Researcher: The target is bacterial acyl carrier protein: MTITTEALREFIKDNFLFGREPNFSNDESFLDMGLIDSTGVLELVGHLEREYRIKIEDDELVPDNLDSINRIVEFVVSKQAAAWC

The starting antibody Fv, numbered sequentially along each chain, is: VH: QITLKESGPTLVKPTQTLTLTCSFSGFSFDSNYIVLGWIRQPPGKALEWLALIASLNTKYHTTSLKTRLTISKDTSKNQVVLTMTNMDPVDTATYYCARIEIPEGPPLIPTMIWGQGTTVTVSS VL: ELVLTQPPSVSAAPGQKVTISCSGSSSNLEELGVSWYQQLPGTAPKLLIYDNDQRPSGIPDRFSGSKSGTSATLGITGLQTGDEADYYCGTYDYSTQERVFGGGTELTVL

Co-folded model of the target and the binder:
């Protein structure tokens, strides 16, 4: 299954925004917004692993990979590309 | 028309550092669904992927060579660069630059475009 | 560690069918997608089959793939002299995060 910005925004809406539509761009930093704490990161990672059938290592739990919609999409796509090669 | 072209030395001595450059054209490296990378093929042996890089600098390196490999990009020059340290005769291979696109919708048909490859010989 | 084993060579006459096998050393292959690549002499490898049996756009239907248990098969019908090449199977092991390729099979068209 290919991750989309739309699917990830829906997950964020339902799990972190209590059903409210995200009012931020796909590049906006989650840390700057205070959107996701350490417990929320674990929920996000579990979702990504189950939905997209990837394994995320502990040393990959960094803002460069997870701190925005676009960062997460690219991270998941990149892990899937490595699998496909 | 998408093209990828590898460049770099064809002969390297053991222990030296190899630097290979992939110059690409025909697309913008700004999509979440495009990954660039390096694959090698030793003479008479199987293909071996080495490293991948994406537009926001997400990087992956094959585990067995992770400490020897560095991958980077220069988007202003449309280039991706692979550096491999401590070269050994067993690293003699043809090195390919590749572009992988994972399309968003079903069917999920990945597209792979390869450069022509460059042969690197590691010998004293 | 997953190993993919291919026969070193196969041959057949023009117009015939040939199959190339790819055997996995572990049952992990049952859950993995197998890809096949063609490498014509002096050229870069080209993707023929992905996810066991899917053809990318532009690959003729005389190339087919299948997987059963720990063994995958590339089939080529209507064999042409232009099909002389090396053929590789490959897969990605999610548990080790490693891409694995077979040793390659040289196809000769006689």
């Amino acid at each position: 299954m290919t991750i989309t910005t739309e699917a990830l925004r829906e997950f964020i809406k339902d799990n972190f925004l209590f059903g409210r539509e995200p009012n931020f761009s796909n590049d906006e930093s989650f840390l700057d917004m205070g959107l996701i704490d350490s417990t929320g990161v674990l929920e996000l990672v579990g979702h990504l692993e189950r939905e997209y059938r990837i394994k995320i290592e502990d040393d990959e739990l960094v803002p460069d990979n997870l701190d925005s919609i676009n960062r997460i999409v690219e991270f998941v796509v990149s892990k899937q590309a490595a699998a496909w090669c | 028309q998408i093209t990828l072209k590898e460049s770099g030395p064809t002969l390297v001595k053991p222990t030296q550092t190899l630097t290979l450059t992939c110059s690409f054209s025909g697309f913008s490296f700004d999509s979440n669904y495009i990954v660039l990378g390096w694959i090698r093929q030793p003479p008479g042996k199987a293909l071996e992927w080495l490293a991948l890089i994406a537009s926001l600098n997400t990087k992956y390196h094959t585990t067995s060579l992770k400490t020897r490999l560095t991958i980077s990009k220069d988007t202003s020059k449309n280039q991706v660069v692979l550096t491999m340290t401590n070269m050994d005769p067993v690293d003699t291979a043809t090195y390919y630059c590749a572009r992988i696109e994972i399309p968003e919708g079903p069917p999920l048909i990945p597209t792979m475009i390869w450069g022509q490859g460059t042969t690197v010989t590691v010998s004293s | 560690e997953l190993v993919l084993t291919q026969p070193p060579s196969v041959s057949a006459a023009p117009g015939q069918k040939v199959t190339i096998s790819c055997s996995g050393s572990s049952s992990n292959l049952e859950e993995l997608g197998v890809s096949w690549y063609q490498q014509l002499p002096g050229t870069a490898p080209k993707l023929l089959i992905y996810d066991n049996d899917q053809r990318p756009s532009g690959i003729p239907d005389r190339f087919s793939g299948s997987k059963s248990g720990t063994s995958a098969t590339l089939g080529i019908t209507g064999l042409q002299t232009g099909d002389e090449a090396d053929y590789y199977c490959g897969t990605y092991d999610y548990s080790t995060q490693e891409r694995v390729f077979g040793g390659g099979t040289e196809l000769t068209v006689l």

Modeller: Every structure and binding outcome here is computationally predicted, not measured.

Researcher: What does light-chain Tyr94Phe do? The tyrosine only grazes target Arg53.

Modeller: The modelled interaction stays about the same, so the start remains the baseline. Phenylalanine rests against target Ala83, and the hydroxyl seems dispensable in this setting.

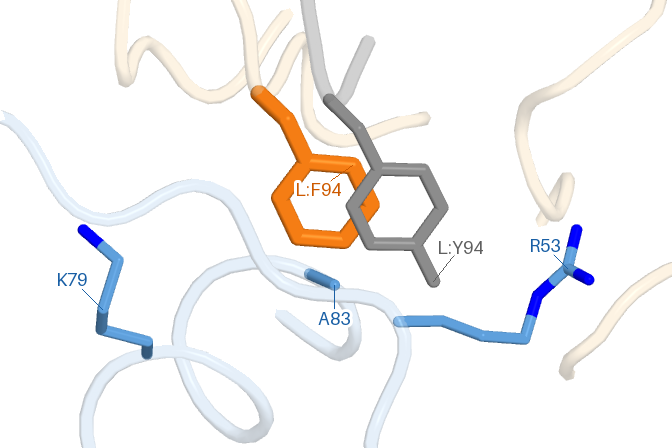
Light-chain Tyr94Phe, with the old side chain gray, the new one orange, and target Arg53, Lys79 and Ala83 blue. In every panel, a dashed line is a polar contact in that particular model; a bond that most other predictions lack is treated as absent in the text.

Researcher: What about heavy-chain Ala54Arg + light-chain Tyr50Leu + light-chain Gln97Trp? On the target, the alanine touches Glu74, the tyrosine brushes Trp84, and the glutamine hydrogen-bonds to Glu57 and Lys79.

Modeller: The modelled interaction gets far weaker, with no reliable placement of the antibody. Crowding by arginine or loss of glutamine's hydrogen bonds could contribute, but the effects cannot be separated.

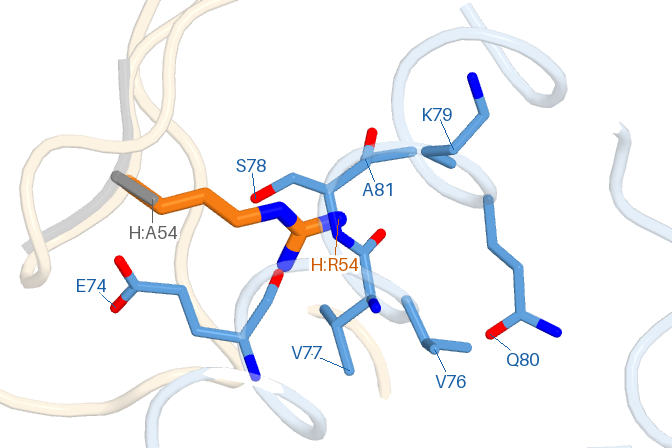
Heavy-chain Ala54Arg, overlaid on the baseline pose near target Glu74, Val77 and Ser78.

Researcher: And heavy-chain Asn32Phe + Leu52Phe + Leu56Asp? Asn32 hydrogen-bonds to target Asn70, Leu52 touches target Ala82, and Leu56 lies against target Asn70, Arg71 and Glu74.

Modeller: This gives a much weaker modelled interaction and no trustworthy complex. Aspartate might be repelled by target Glu74, though either bulky phenylalanine could also be responsible.

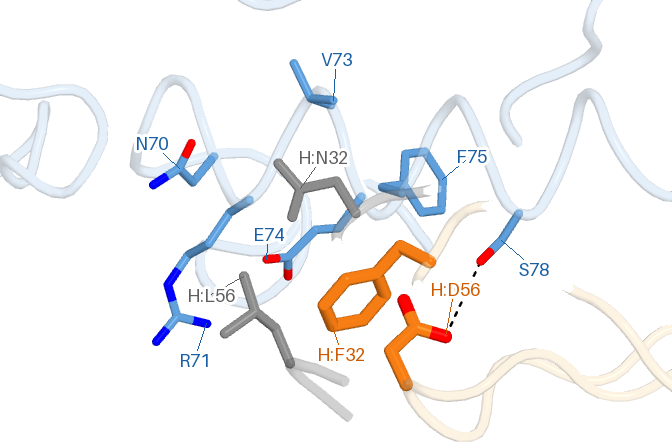
Heavy-chain Asn32Phe + Leu56Asp, with target Asn70, Arg71 and Glu74.

Researcher: Heavy-chain Tyr33 touches target Thr2, Val73 and Val77 and hydrogen-bonds to the backbone of Ile3. What happens with Tyr33Phe?

Modeller: Predicted strength hardly changes. The ring loses that bond and meets target Thr5, Asn70, Val73 and Glu74. Heavy-chain Asn32 loses its contacts, but new backbone hydrogen bonds from heavy-chain Asn57 and Thr58 to target Glu74 may compensate.

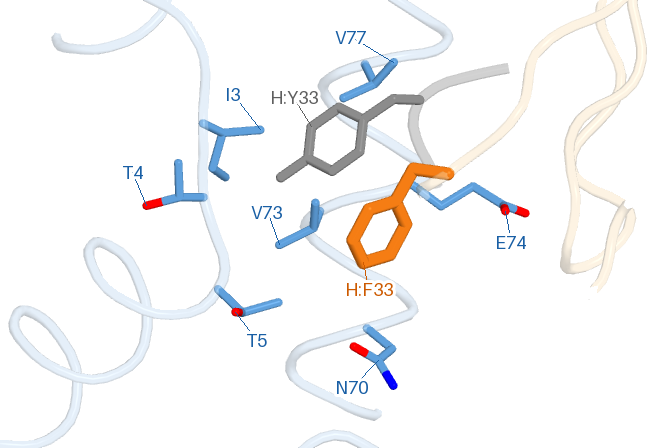
Heavy-chain Tyr33Phe, with target Ile3, Thr5, Val73 and Val77.

Researcher: How does heavy-chain Tyr60Leu + light-chain Ser35Gly + light-chain Arg99Lys fare? The tyrosine contacts target Ser78 and Lys79, and the serine skims target Trp84. The arginine hydrogen-bonds to the backbone of target Ala83, Trp84 and Cys85.

Modeller: The modelled interaction gets far stronger, and this design becomes the baseline. Leucine keeps tyrosine's partners, while glycine and lysine make no consistent target contact. Heavy-chain Trp49 and Leu52 gain packing against target Ala82 and Ala81, respectively. Smaller side chains may let the target's last helix settle better, but no single edit can take the credit.

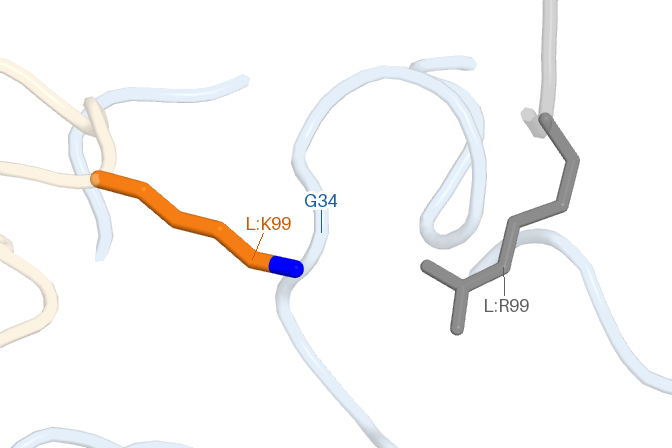
Light-chain Arg99Lys, with the old binder overlaid on the new pose and target Gly34 drawn.

Researcher: Heavy-chain Pro110, in CDR-H3, sits against target Trp84. What does Pro110Ile bring?

Modeller: A stronger modelled interaction, so the edit joins the baseline. Isoleucine reaches both target Trp84 and Cys85. Light-chain Asp51 also gains a salt bridge to target Arg53, and light-chain Tyr94 meets target Lys55. The branched hydrophobic side chain probably fits the target's tail better, although removing proline may also relax the loop.

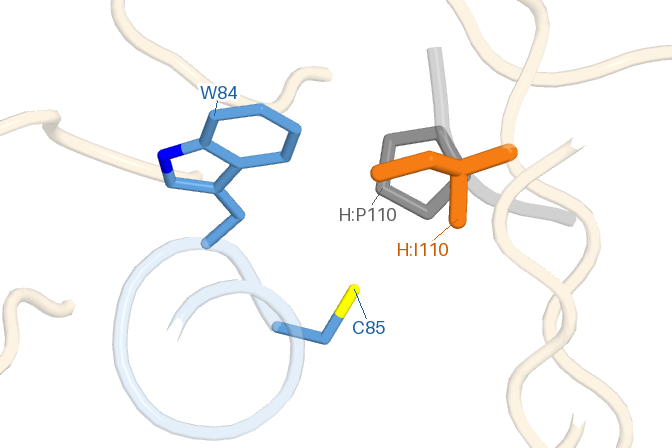
Heavy-chain Pro110Ile, with target Trp84 and Cys85.

Researcher: What about light-chain Tyr92Val, where the ring lies against target Ala82 and Ala83?

Modeller: The modelled interaction holds level, leaving the baseline in place. Valine retains only target Ala83, suggesting that a full ring is unnecessary.

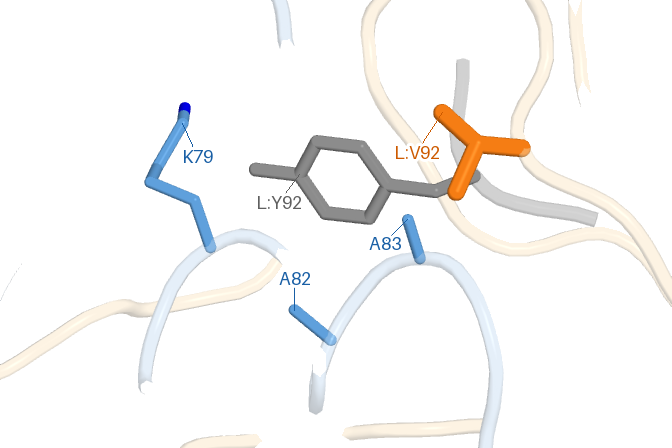
Light-chain Tyr92Val, with target Lys79, Ala82 and Ala83.

Researcher: Heavy-chain Leu56 contacts target Asn70, Arg71 and Glu74, and its backbone hydrogen-bonds to the latter two. How does Leu56Ile compare?

Modeller: The modelled interaction weakens sharply. Isoleucine keeps only the packing against target Glu74, and heavy-chain Pro103 loses its backbone bond to target Thr2. Since these side chains are isomers, shape is the likely cause: branching next to the backbone may disturb how CDR-H2 sits.

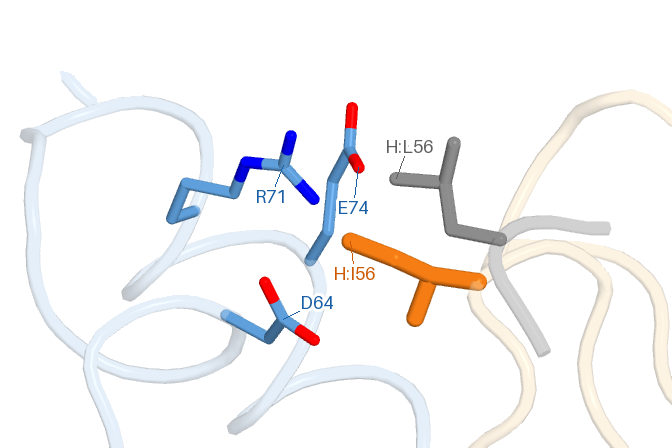
Heavy-chain Leu56Ile, with the old binder overlaid on the new pose near target Asp64, Arg71 and Glu74.

Researcher: And light-chain Tyr50Phe? This framework tyrosine now rests on target Trp84.

Modeller: There is no appreciable change in predicted strength. Phenylalanine keeps the contact, which apparently needs no hydroxyl.

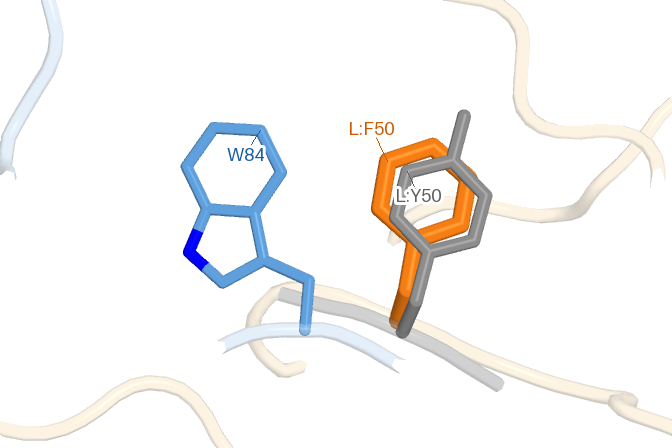
Light-chain Tyr50Phe, with target Trp84.

Researcher: Light-chain Ser95 has no lasting contact with the target. Does Ser95Thr matter?

Modeller: The modelled interaction is essentially unchanged. Threonine finds no partner either, so its extra methyl presumably adds little.

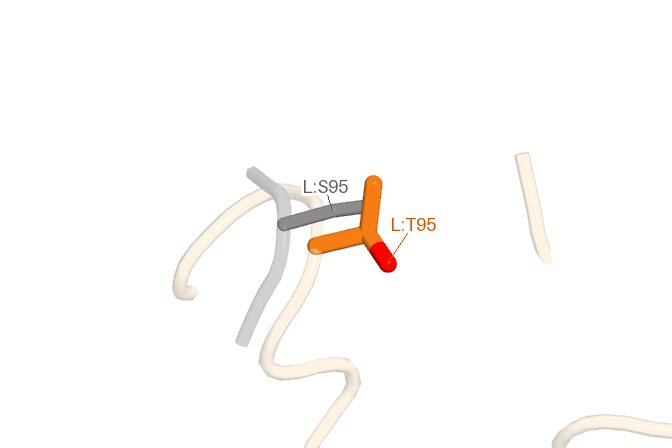
Light-chain Ser95Thr, with no target residue near enough to draw.

Researcher: What of heavy-chain Leu56Ile + heavy-chain Ile100Leu + light-chain Tyr92Asn? The leucine holds target Asn70, Arg71 and Glu74, the isoleucine touches target Ala81 and Cys85, and the tyrosine meets target Ala82 and Ala83.

Modeller: Together they make the modelled interaction far weaker, and the arrangement is too uncertain to assign contacts. Leu56Ile is very damaging alone and may suffice to explain this.

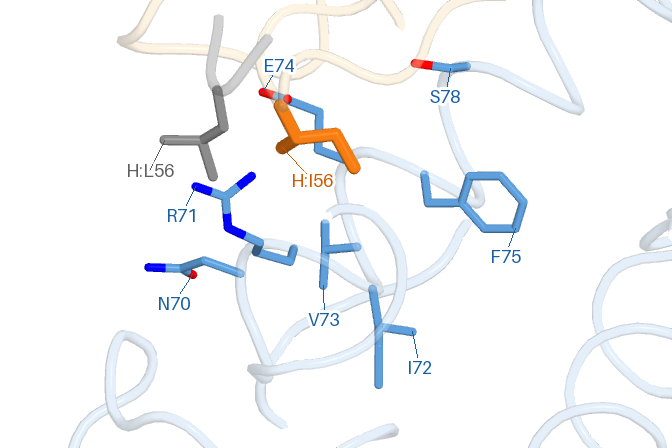
Heavy-chain Leu56Ile, overlaid on the baseline pose near target Asn70, Arg71 and Glu74.

Researcher: Heavy-chain Ser55 hydrogen-bonds to target Glu74 through its backbone. What follows from Ser55Lys?

Modeller: Predicted binding stays much as it is. Lysine keeps that bond without adding a salt bridge, so the backbone seems to do the work.

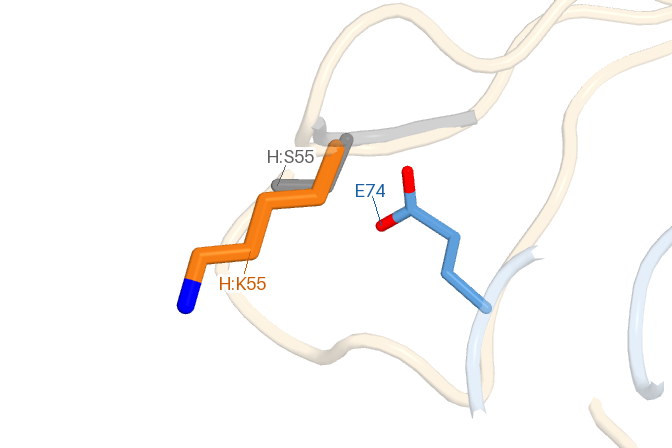
Heavy-chain Ser55Lys, with target Glu74.

Researcher: In the current baseline, light-chain Lys99 touches target Cys85 and hydrogen-bonds to its backbone and that of Ala83. What about Lys99Trp?

Modeller: The modelled interaction becomes much weaker. Tryptophan spreads across target Ala82 through Cys85 and bonds to the backbone of those two, while heavy-chain Ile110 loses target Cys85. Heavy-chain Glu104 also approaches the like-charged target Glu6. The ring may displace the tail, and it removes a positive charge that probably suits the target's carboxyl end.

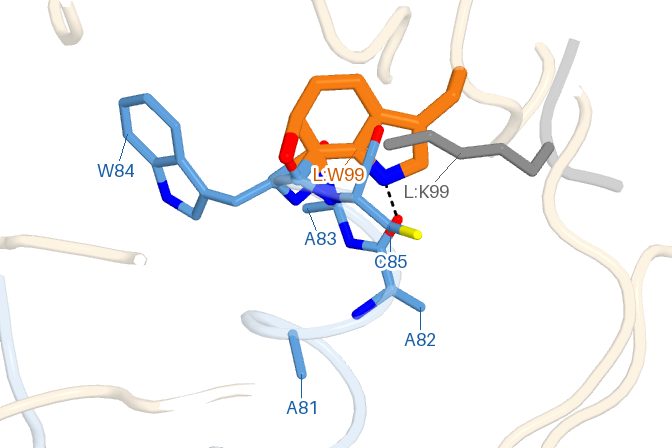
Light-chain Lys99Trp, with target Ala81 through Cys85.

Researcher: And heavy-chain Thr111Asp + light-chain Leu32Glu + light-chain Tyr94Leu? Only the tyrosine steadily engages the target, bonding to the Arg53 backbone and touching Ile54, Lys55 and Ala83.

Modeller: The modelled interaction is comparable to the baseline's. Neither acid finds a partner, and leucine just brushes target Lys55. The contacts do not explain why losing the tyrosine costs so little.

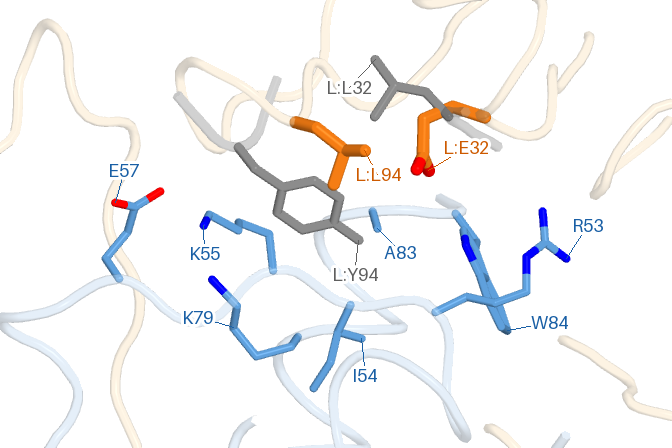
Light-chain Tyr94Leu + Leu32Glu, with target Arg53, Ile54, Lys55 and Ala83.

Researcher: Heavy-chain Thr58 hydrogen-bonds to target Glu74 and lies against it and Phe75. What does Thr58His do?

Modeller: It weakens the modelled interaction. Histidine keeps target Phe75 but leaves Glu74 and bonds to Asn65. Threonine's small hydroxyl-bearing side chain probably suits the glutamate better.

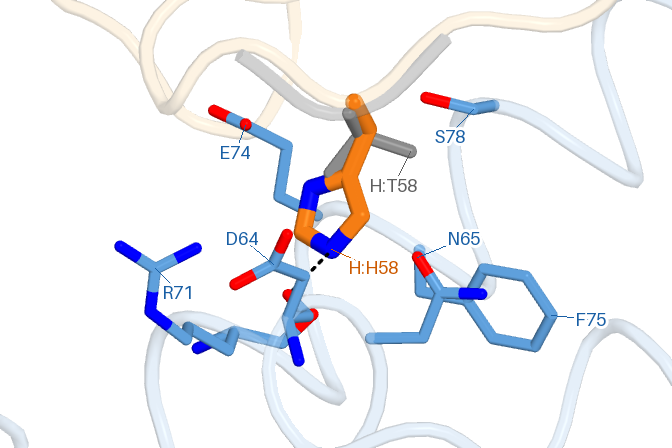
Heavy-chain Thr58His, with target Asn65, Glu74 and Phe75.

Researcher: How about heavy-chain Ala54Gly, where alanine touches target Glu74?

Modeller: Predicted strength barely moves. Glycine nearly loses that contact, but heavy-chain Ser55 and Thr58 gain hydrogen bonds to the same glutamate, perhaps making up for it.

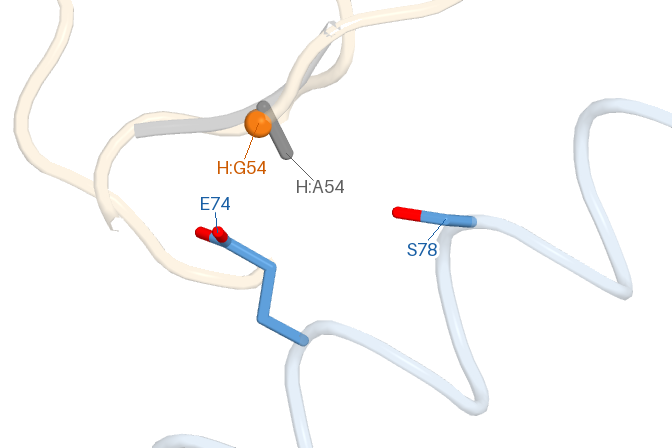
Heavy-chain Ala54Gly, with target Glu74 and Ser78.

Researcher: Heavy-chain Gly105 makes glancing contact with target Thr2. What happens with Gly105Gln?

Modeller: The modelled interaction remains about equal. Glutamine has no stable target contact and probably faces solvent.

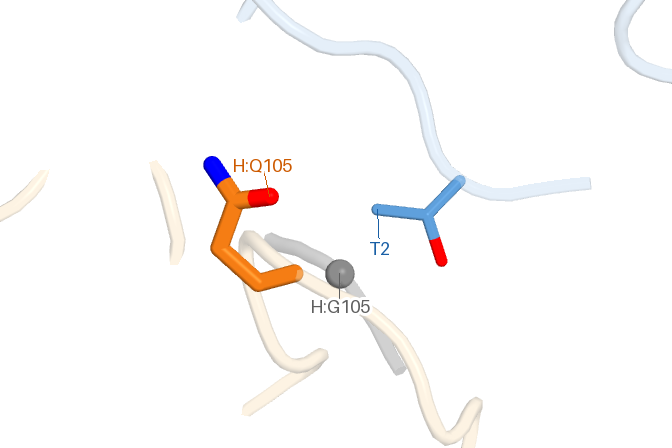
Heavy-chain Gly105Gln, with target Thr2.

Researcher: Which design is best overall?

Modeller: The one carrying heavy-chain Tyr60Leu + Pro110Ile and light-chain Ser35Gly + Arg99Lys. Its modelled interaction is far stronger than the start's, with a confidently predicted interface. Its sequence is: VH: QITLKESGPTLVKPTQTLTLTCSFSGFSFDSNYIVLGWIRQPPGKALEWLALIASLNTKLHTTSLKTRLTISKDTSKNQVVLTMTNMDPVDTATYYCARIEIPEGPPLIITMIWGQGTTVTVSS VL: ELVLTQPPSVSAAPGQKVTISCSGSSSNLEELGVGWYQQLPGTAPKLLIYDNDQRPSGIPDRFSGSKSGTSATLGITGLQTGDEADYYCGTYDYSTQEKVFGGGTELTVL

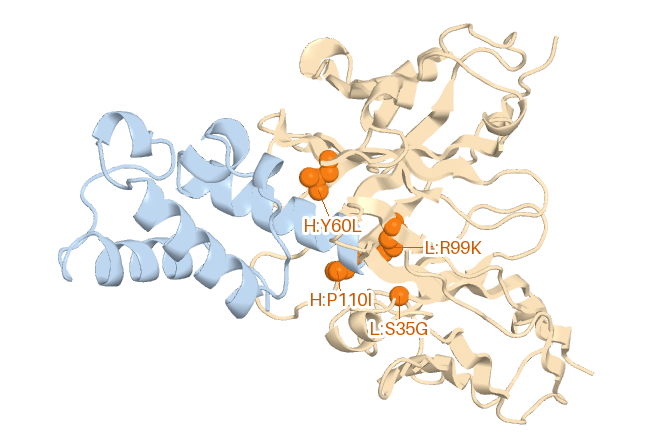
The whole final complex, with the target pale blue, the binder pale orange and the changed side chains as orange spheres.

Researcher: What does this target want from a binder?

Modeller: The predictions favor a grip on both ends of its last helix. Around target Arg71 and Glu74, they favor leucine at heavy-chain 56 and a small hydrogen-bonding threonine at heavy-chain 58, with that loop's backbone bonds intact. Along the helix, heavy-chain Tyr33, Leu52, Leu60, Ile100 and Ile102 supply hydrophobic packing. At target Trp84 and Cys85, they favor isoleucine over proline at heavy-chain 110, and slender, positive lysine over tryptophan at light-chain 99. The gain from heavy-chain Leu60 with light-chain Gly35 and Lys99 is supported only as a set.

Heavy-chain 55 and 105 and light-chain 94 and 95 tolerate the replacements tried, without predicted benefit. The predictions argue against isoleucine at heavy-chain 56, histidine at heavy-chain 58 and a bulky ring at light-chain 99, even though that ring touches more of the target.